The binder covers a surface made largely of loops on a bacterial transferase, where glycines and serines lie among hydrophobic side chains and scattered arginines. It is a helical minibinder of 64 residues that meets this surface mainly with its first and third helices.

Target sequence: MYGVDKFPRMVDYVVPTGVRIADADRVRLGAHLAPGTTVMHEGFVNYNAGTLGASMVEGRISAGVVVGDGSDVGGGASIMGTLSGGGTHVISIGKRCLLGANSGLGISLGDDCVVEAGLYVTAGTRVTMPDSNSVKARELSGSSNLLFRRNSVSGAVEVLARDGQGIALNEDLHAN

Starting binder sequence: FKSLRELQEYFSEVENEEELKEFLKEFEEYLKNNPLSPEERSMAEDLMIMALKYLKYLRRRRRQ

Co-folded model of the target and the binder:
């Protein structure tokens, strides 16, 4: 850490009911933690960010990010934040998602999504669809029931439908 | 680069180590030349941590 970090931490002002925080220095004032949330020793939650329900936070929830009920942010995982300044795009993670250990995420997810451990999926990531076509991950932003994984033979980032319902591409999913 | 937002948008499109190194150079110059509010500094920390992890990720992919 360069210099002394003076950003206020949550627990100096409020300790929410039903929440476990392993390291007080890693949850900033202005974070929101819903009852049932556990922030593990490696977990981090920035201001204007947090959980909307019972979630396990072992990775980084960057500023402006909202994580839905029952989601698990794996150890070392990082969710790209959204900076203020007039933008309309906000990264959110829906319900029951799993971000694998050491993964990186730079798009929104709906419900029931999984990102494989050690995988980076940002807006510009080229993702192979089940029909072998390639799209940029931004086109999948906000969709539910997705599994992102690395093809062990080709090394490509793939997306699969977790429930067999097909994959919807997003032209308007990040319009709010 | 005129804002952290522009840097973040650039980062989201990075696909390889060469582009990421360019991003890191521009980000470092931006931080050197622009005073940041506490909120902006906190956001910059998020972005730097993610970028450094992404660099490790991209380097591992090249060795495979």
């Amino acid at each position: 850490m360069y210099g002394v970090d003076k950003f206020p931490r949550m627990v100096d002002y409020v300790v929410p009911t039903g929440v476990r925080i392993a390291d007080a220095d890693r949850v900033r004032l202005g974070a929101h933690l819903a009852p049932g949330t556990t922030v593990m020793h490696e977990g981090f939650v920035n201001y204007n960010a947090g959980t909307l329900g019972a979630s396990m936070v072992e990775g980084r929830i960057s500023a402006g990010v909202v994580v839905g009920d029952g989601s698990d942010v794996g150890g070392g995982a990082s969710i790209m934040g959204t900076l203020s300044g007039g933008g309309t795009h906000v990264i959110s993670i829906g319900k029951r998602c799993l971000l694998g250990a050491n993964s990186g995420l730079g798009i929104s997810l709906g419900d029931d999504c999984v990102v494989e451990a050690g995988l980076y999926v940002t807006a510009g990531t080229r993702v192979t669809m089940p029909d072998s076509n390639s799209v940029k991950a931004r086109e999948l932003s906000g969709s539910s029931n997705l599994l992102f994984r690395r093809n062990s033979v080709s090394g490509a980032v793939e997306v699969l439908a977790r429930d067999g319902q097909g994959i919807a591409l997003n032209e308007d999913l990040h319009a709010n | 680069f005129k804002s952290l937002r522009e840097l973040q948008e650039y980062f989201s499109e990075v696909e390889n180590e060469e582009e990421l190194k360019e991003f890191l150079k521009e980000f470092e110059e931006y931080l050197k030349n622009n005073p940041l509010s506490p909120e902006e500094r906190s956001m910059a920390e998020d972005l730097m941590i993610m970028a450094l992890k992404y660099l490790k990720y991209l380097r591992r992919r090249r060795r495979q």

All structures and binding changes described here come from computer prediction, and none is measured at the bench. Each trial alters the parent sequence, meaning the best design so far, and is compared with it.

Trial 1 changes Ser12 to Tyr in the binder's first helix. The serine rests on target Met80, and its backbone hydrogen-bonds to target Thr122 and Gly124. Here the substitution lowers predicted binding. The tyrosine reaches target Met80 and His89, but the backbone bonds disappear, as do nearby salt bridges to target Lys136 and Arg126. The ring probably prevents the close approach that a small residue allows.

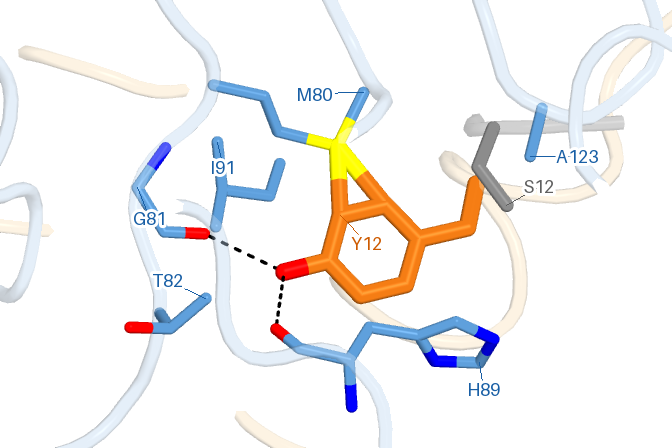
Ser12 to Tyr near target Met80 and His89, with the old side chain gray, the new one orange and target residues blue. Only one of the repeated predictions is pictured each time, with dashes for its possible hydrogen bonds; the text follows the consensus of the predictions, so the two can differ.

Trial 2 changes Ile49 to Tyr in the third helix, where the isoleucine only grazes target Arg60. The binding prediction is essentially unchanged. The tyrosine lies against target Arg60 and Ser78, so there seems to be room for a ring, but the added contact brings no clear benefit and the parent sequence stays.

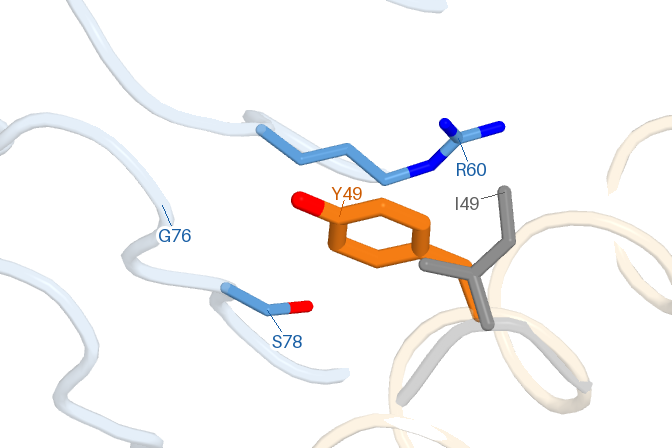
Ile49 to Tyr beside target Arg60 and Ser78.

Trial 3 changes Asp46 to Trp in the third helix. The aspartate forms a salt bridge with target Arg60, touches Ser62, and hydrogen-bonds to Asn46 and the Ala63 backbone. Relative to the parent sequence, this is predicted to be a far poorer binder. The model cannot place it reliably on the target. A bulky, uncharged indole presumably cannot replace a compact carboxylate among these polar partners.

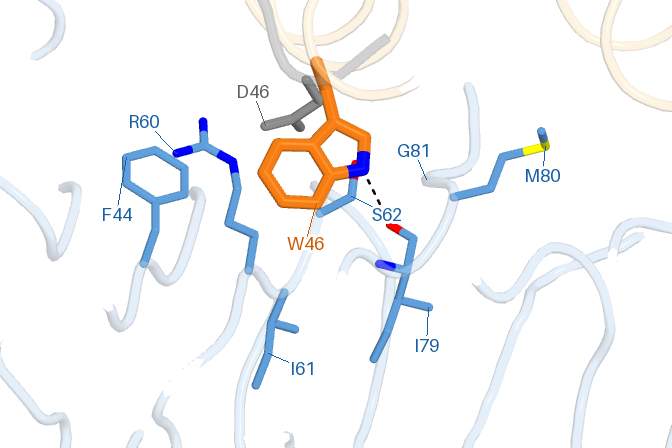
Asp46 to Trp near target Phe44, Arg60 and Ser62.

Trial 4 combines Glu13 to Tyr, Asp46 to Asn and Met50 to Ile. Glu13 pairs with target Lys136 and Arg138, Asp46 holds its polar network, and Met50 lies on target Ser78, Met80, Gly104, Leu105 and Tyr120. Against the target, this form is expected to perform far worse than the parent sequence. Again no trustworthy binding arrangement emerges. Removing both acids and shortening the methionine could each do harm, and their effects cannot be separated.

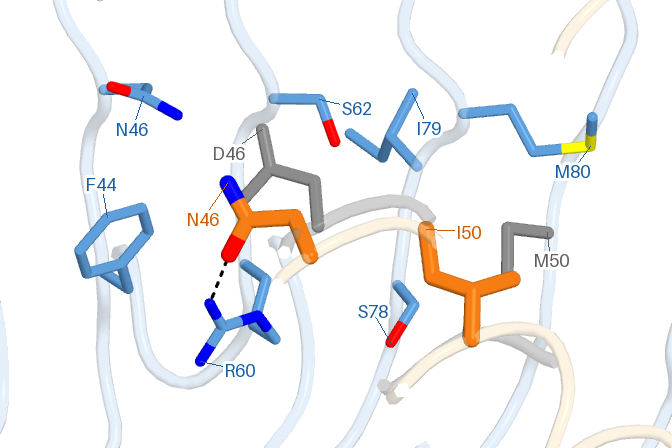
Met50 to Ile and Asp46 to Asn near target Asn46, Arg60 and Met80.

Trial 5 combines Arg5 to Phe, Glu15 to Gln and Lys53 to Leu. Arg5 skims the target loop around Leu83, Glu15 pairs with target Arg126, and Lys53 bonds to the target's Gly76 backbone. Here predicted binding holds about steady, and the parent sequence is retained. Phe5 settles on target Leu83 and Gln15 bonds to the target's Gly124 backbone, while Leu53 makes little contact. Gains and losses may cancel.

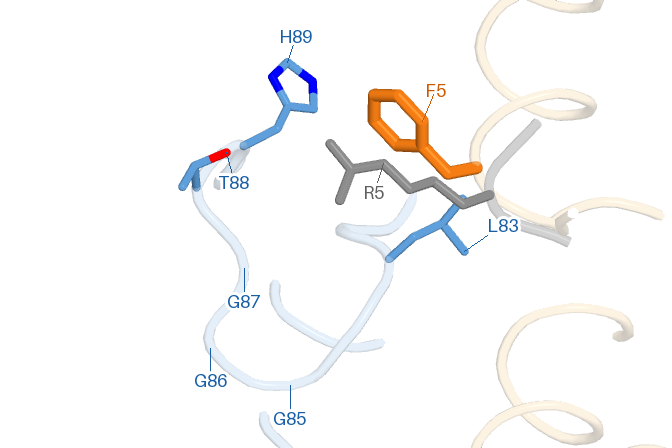
Arg5 to Phe beside target Leu83 and Gly85.

Trial 6 changes Met43 to Ile in the third helix, where the methionine contacts target Tyr47, Ala63 and Leu83. The prediction is about level with the parent sequence, which stays. Isoleucine gives up target Tyr47 but keeps Ala63 and Leu83, suggesting that a shorter aliphatic side chain can serve this hydrophobic patch.

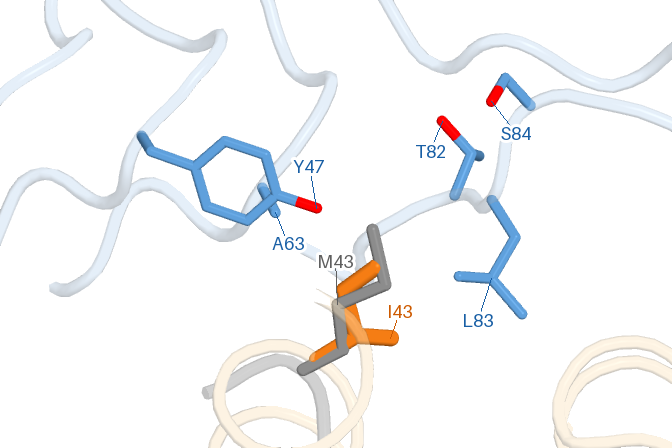
Met43 to Ile among target Tyr47, Ala63 and Leu83.

Trial 7 combines Glu39 to Asp, Tyr54 to Val and Arg61 to His, all in the third helix. Glu39 contacts target Tyr47, Tyr54 leans on target Tyr120, and Arg61 sits near the like charge of target Arg150. Relative to the parent sequence, the result is a poorer binder in the model. Each replacement keeps the same neighbor, although binder Tyr57 slips off target Gly118. These contacts offer no clear explanation.

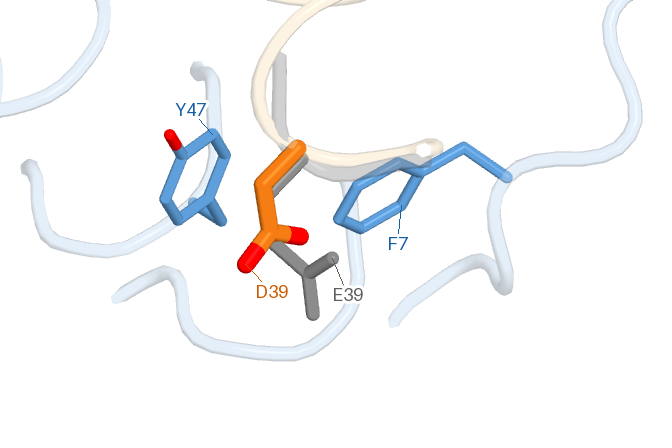
Glu39 to Asp beside target Phe7 and Tyr47.

Trial 8 changes Phe11 to Trp in the first helix, where the phenylalanine rests on target Met80. Against the target, the Trp form is predicted to perform worse than the parent sequence. It still touches Met80, but binder Ser12 loses its contacts with target Met80 and Thr122, and binder Glu15 loses its salt bridge. The larger ring may shift the helix.

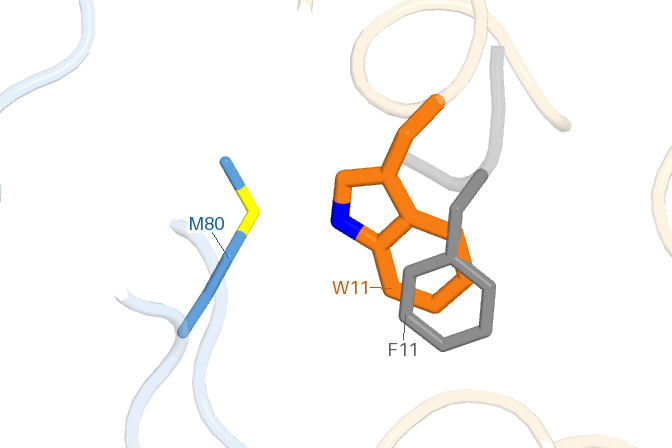
Phe11 to Trp against target Met80.

Trial 9 combines Met43 to Phe, Met50 to Val and Lys53 to Asp. Met43 occupies the patch by target Tyr47, Met50 spans target Met80 to Tyr120, and Lys53 bonds to target Gly76. Here the substitutions lower modelled binding. Phe43 moves toward target Gly81 and Thr82, Asp53 bonds to target Ser78, and Val50 retains only target Met80. Valine may be too short to fill this hollow, though the other changes could contribute.

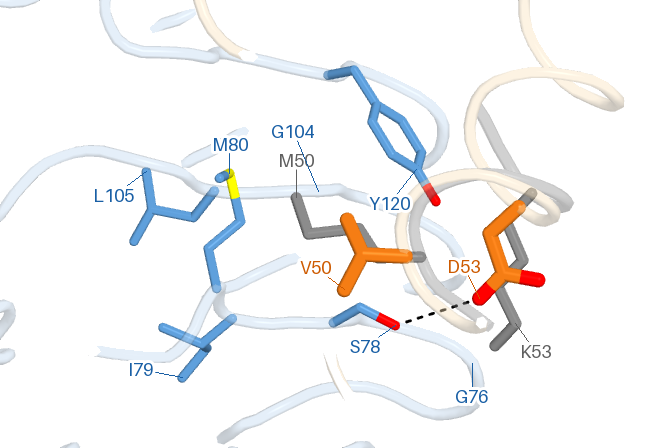
Met50 to Val and Lys53 to Asp near target Ser78, Met80 and Tyr120.

Trial 10 combines Pro38 to Leu, Met50 to Phe and Arg61 to Ile. Pro38 touches target Phe7, Met50 lies in its hollow, and Arg61 faces target Arg150. Predicted binding improves, and this design becomes the parent sequence. Leu38 stays on target Phe7, Phe50 adds target Ile79 and Thr122 to the methionine's contacts, and Ile61 lies against target Arg150. Fuller packing and relief of charge repulsion are both plausible causes, but no substitution is tested alone.

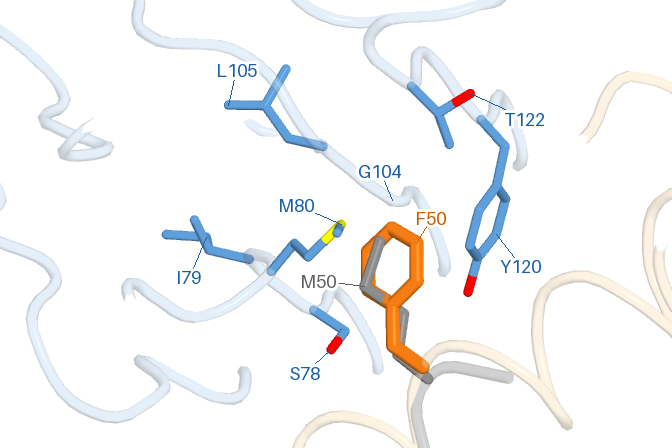
Met50 to Phe among target Ile79, Met80, Leu105, Tyr120 and Thr122.

Trial 11 combines Leu38 to Ala, Lys53 to Asn and Tyr57 to Phe. Leu38 touches target Phe7, Lys53 bonds to target Gly76, and Tyr57 covers target Gly118, Leu119 and Tyr120. Relative to the parent sequence, the variant is computed to be a poorer binder. Ala38 and Phe57 keep the same partners, and Asn53 turns to target Tyr120. Such modest changes in contact leave the cause uncertain.

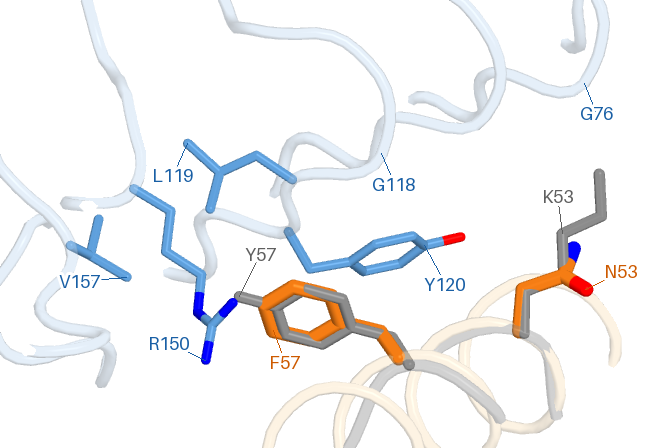
Tyr57 to Phe and Lys53 to Asn near target Gly76, Leu119 and Tyr120.

Trial 12 combines Gln8 to Glu, Ile49 to Glu and Phe50 to Asn. Gln8 contacts target Met80, Gly81 and Leu83, Ile49 now rests on target Arg60, and Phe50 fills the hollow. Against the target, this form does worse than the parent sequence in the prediction. Glu8 shifts to target Thr82, and Glu49 touches target Arg60 without forming a salt bridge. Asn50 bonds to target Ser62 but keeps only Met80 of the ring's partners, probably a poor exchange for broad hydrophobic contact.

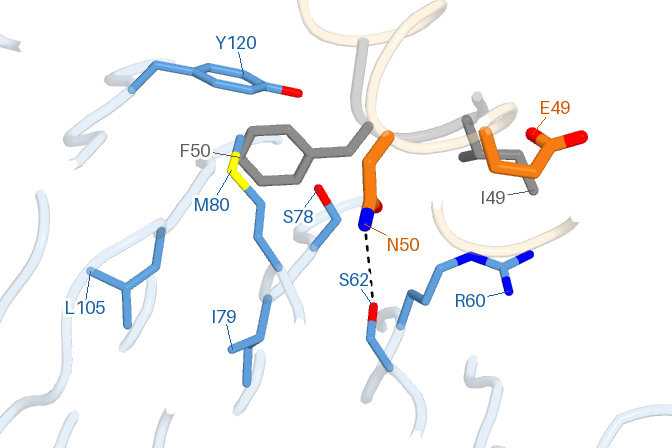
Phe50 to Asn and Ile49 to Glu near target Arg60, Ser62 and Met80.

Trial 13 combines Glu45 to Lys, Phe50 to Leu and Tyr57 to Phe. Glu45 pairs with target Arg28, Phe50 occupies the hollow, and Tyr57 lies along target Gly118 to Tyr120. Here predicted binding falls sharply. Lys45 puts a positive charge beside target Arg28, Leu50 reaches only target Ser78, Met80 and Tyr120, and Phe57 leaves target Gly118. Repulsion and thinner packing may compound each other.

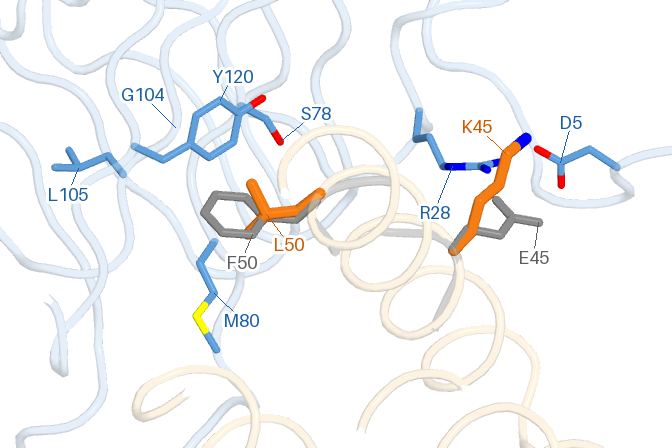
Phe50 to Leu and Glu45 to Lys near target Arg28, Met80 and Tyr120.

Trial 14 changes Glu15 to Gln in the loop after the first helix, where the glutamate now pairs with target Arg126 and Lys136. The computed binding improves, and the substitution is carried forward. Gln15 bonds to the target's Gly124 backbone, and binder Ser12 regains its backbone bond to target Thr122. An amide can donate a hydrogen bond where a carboxylate cannot, which may matter more here than salt bridges. In trial 5, the other substitutions or the earlier parent sequence may mask this benefit.

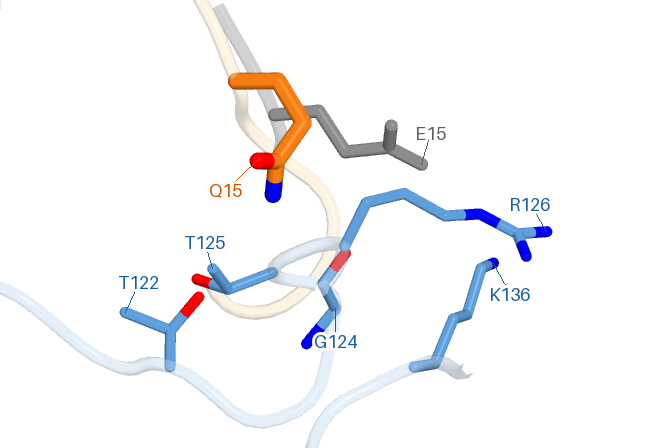
Glu15 to Gln near target Gly124, Arg126 and Lys136.

Trial 15 combines Asn33 to Glu, Ile49 to Tyr and Lys53 to Gly. Asn33, in the second helix, has no lasting target contact, while Ile49 touches target Arg60 and Lys53 bonds to target Gly76. Relative to the parent sequence, this is predicted to be a better binder, and all the substitutions are kept. Glu33 makes no stable contact either, Tyr49 lies on target Arg60 and Ser78, and Gly53 just brushes target Tyr120. Since Tyr49 alone makes little difference in trial 2, it may benefit from space opened a helical turn away, though this is untested.

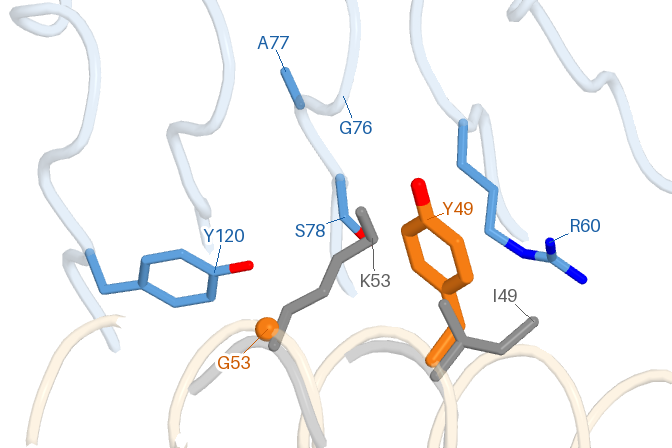
Ile49 to Tyr and Lys53 to Gly near target Arg60, Gly76 and Ser78.

Trial 16 combines Tyr54 to Phe, Tyr57 to Glu and Gln64 to Asn. Tyr54 rests on target Tyr120, Tyr57 covers target Gly118 to Tyr120, and the terminal Gln64 bonds to target Arg150. Against the target, this form is expected to perform far worse than the parent sequence. Phe54 adds target Thr122, and Glu57 gains a salt bridge to target Arg150 and a bond to the Tyr120 backbone. However, Asn64 detaches, and both Glu57 and binder Arg60 lose target Gly118. The new polar contacts may not repay the loss of the ring at 57.

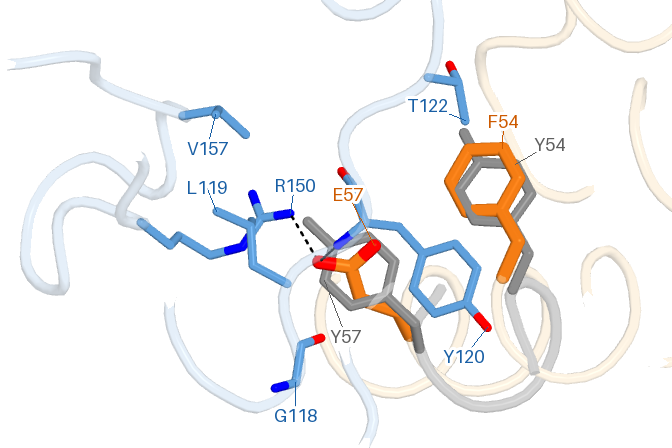
Tyr57 to Glu and Tyr54 to Phe near target Gly118, Tyr120 and Arg150.

Trial 17 combines Leu7 to Trp, Ser42 to Gln and Met43 to Glu. Leu7 has no persistent target contact, Ser42 bonds to target Arg28 and Asn46, and Met43 lies on target Tyr47 and Leu83. Here the substitutions lower predicted binding. Trp7 remains out of contact, Gln42 loses target Asn46, and Glu43 bonds to target Tyr47 and Ser84. Disrupting the Asn46 bonds and placing a charge against Leu83 may both be costly.

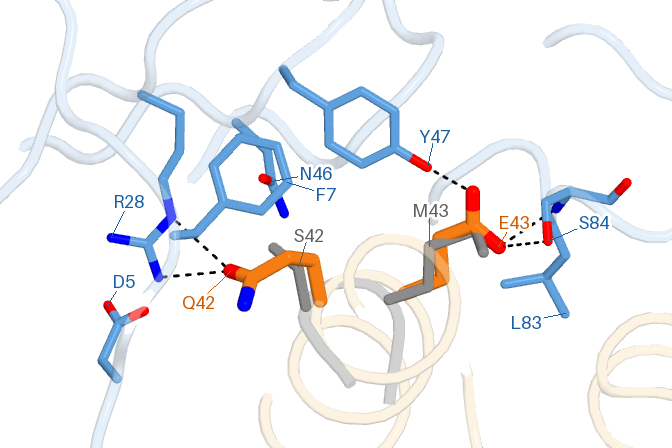
Ser42 to Gln and Met43 to Glu near target Asn46, Tyr47 and Leu83.

The best design is the one from trial 15, which carries Gln15, Glu33, Leu38, Tyr49, Phe50, Gly53 and Ile61. It is predicted to bind far better than the starting design, with a confidently modelled interface.

Final binder sequence: FKSLRELQEYFSEVQNEEELKEFLKEFEEYLKENPLSLEERSMAEDLMYFALGYLKYLRRIRRQ

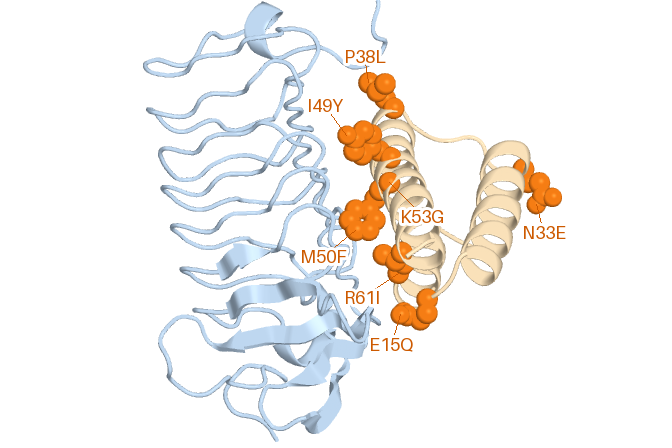
The final complex, with the target pale blue, the binder pale orange and side chains that differ from the start as orange spheres.

For this target, the predictions favor a hydrophobic center bordered by well-placed polar groups. The preferred design has phenylalanine at binder position 50, between target Met80, Leu105 and Tyr120, tyrosines at 54 and 57 on target Tyr120, and an aliphatic residue at 43 against target Leu83. Beside these, Asp46 and Glu45 meet target Arg60 and Arg28, and Ser42 bonds to target Asn46. In and just after the first helix, the predictions favor Phe11 on target Met80, with a small Ser12 and a neutral Gln15 bonding to the target backbone.

Bulkier rings at 11, 12 and 46 are each predicted to weaken binding. Smaller or polar residues at 50, lysine at 45 and glutamate at 43 or 57 also look best avoided, although that evidence comes only from combined substitutions. Across these models, a new hydrogen bond or salt bridge is no guarantee of improvement, especially when it comes at the cost of close packing.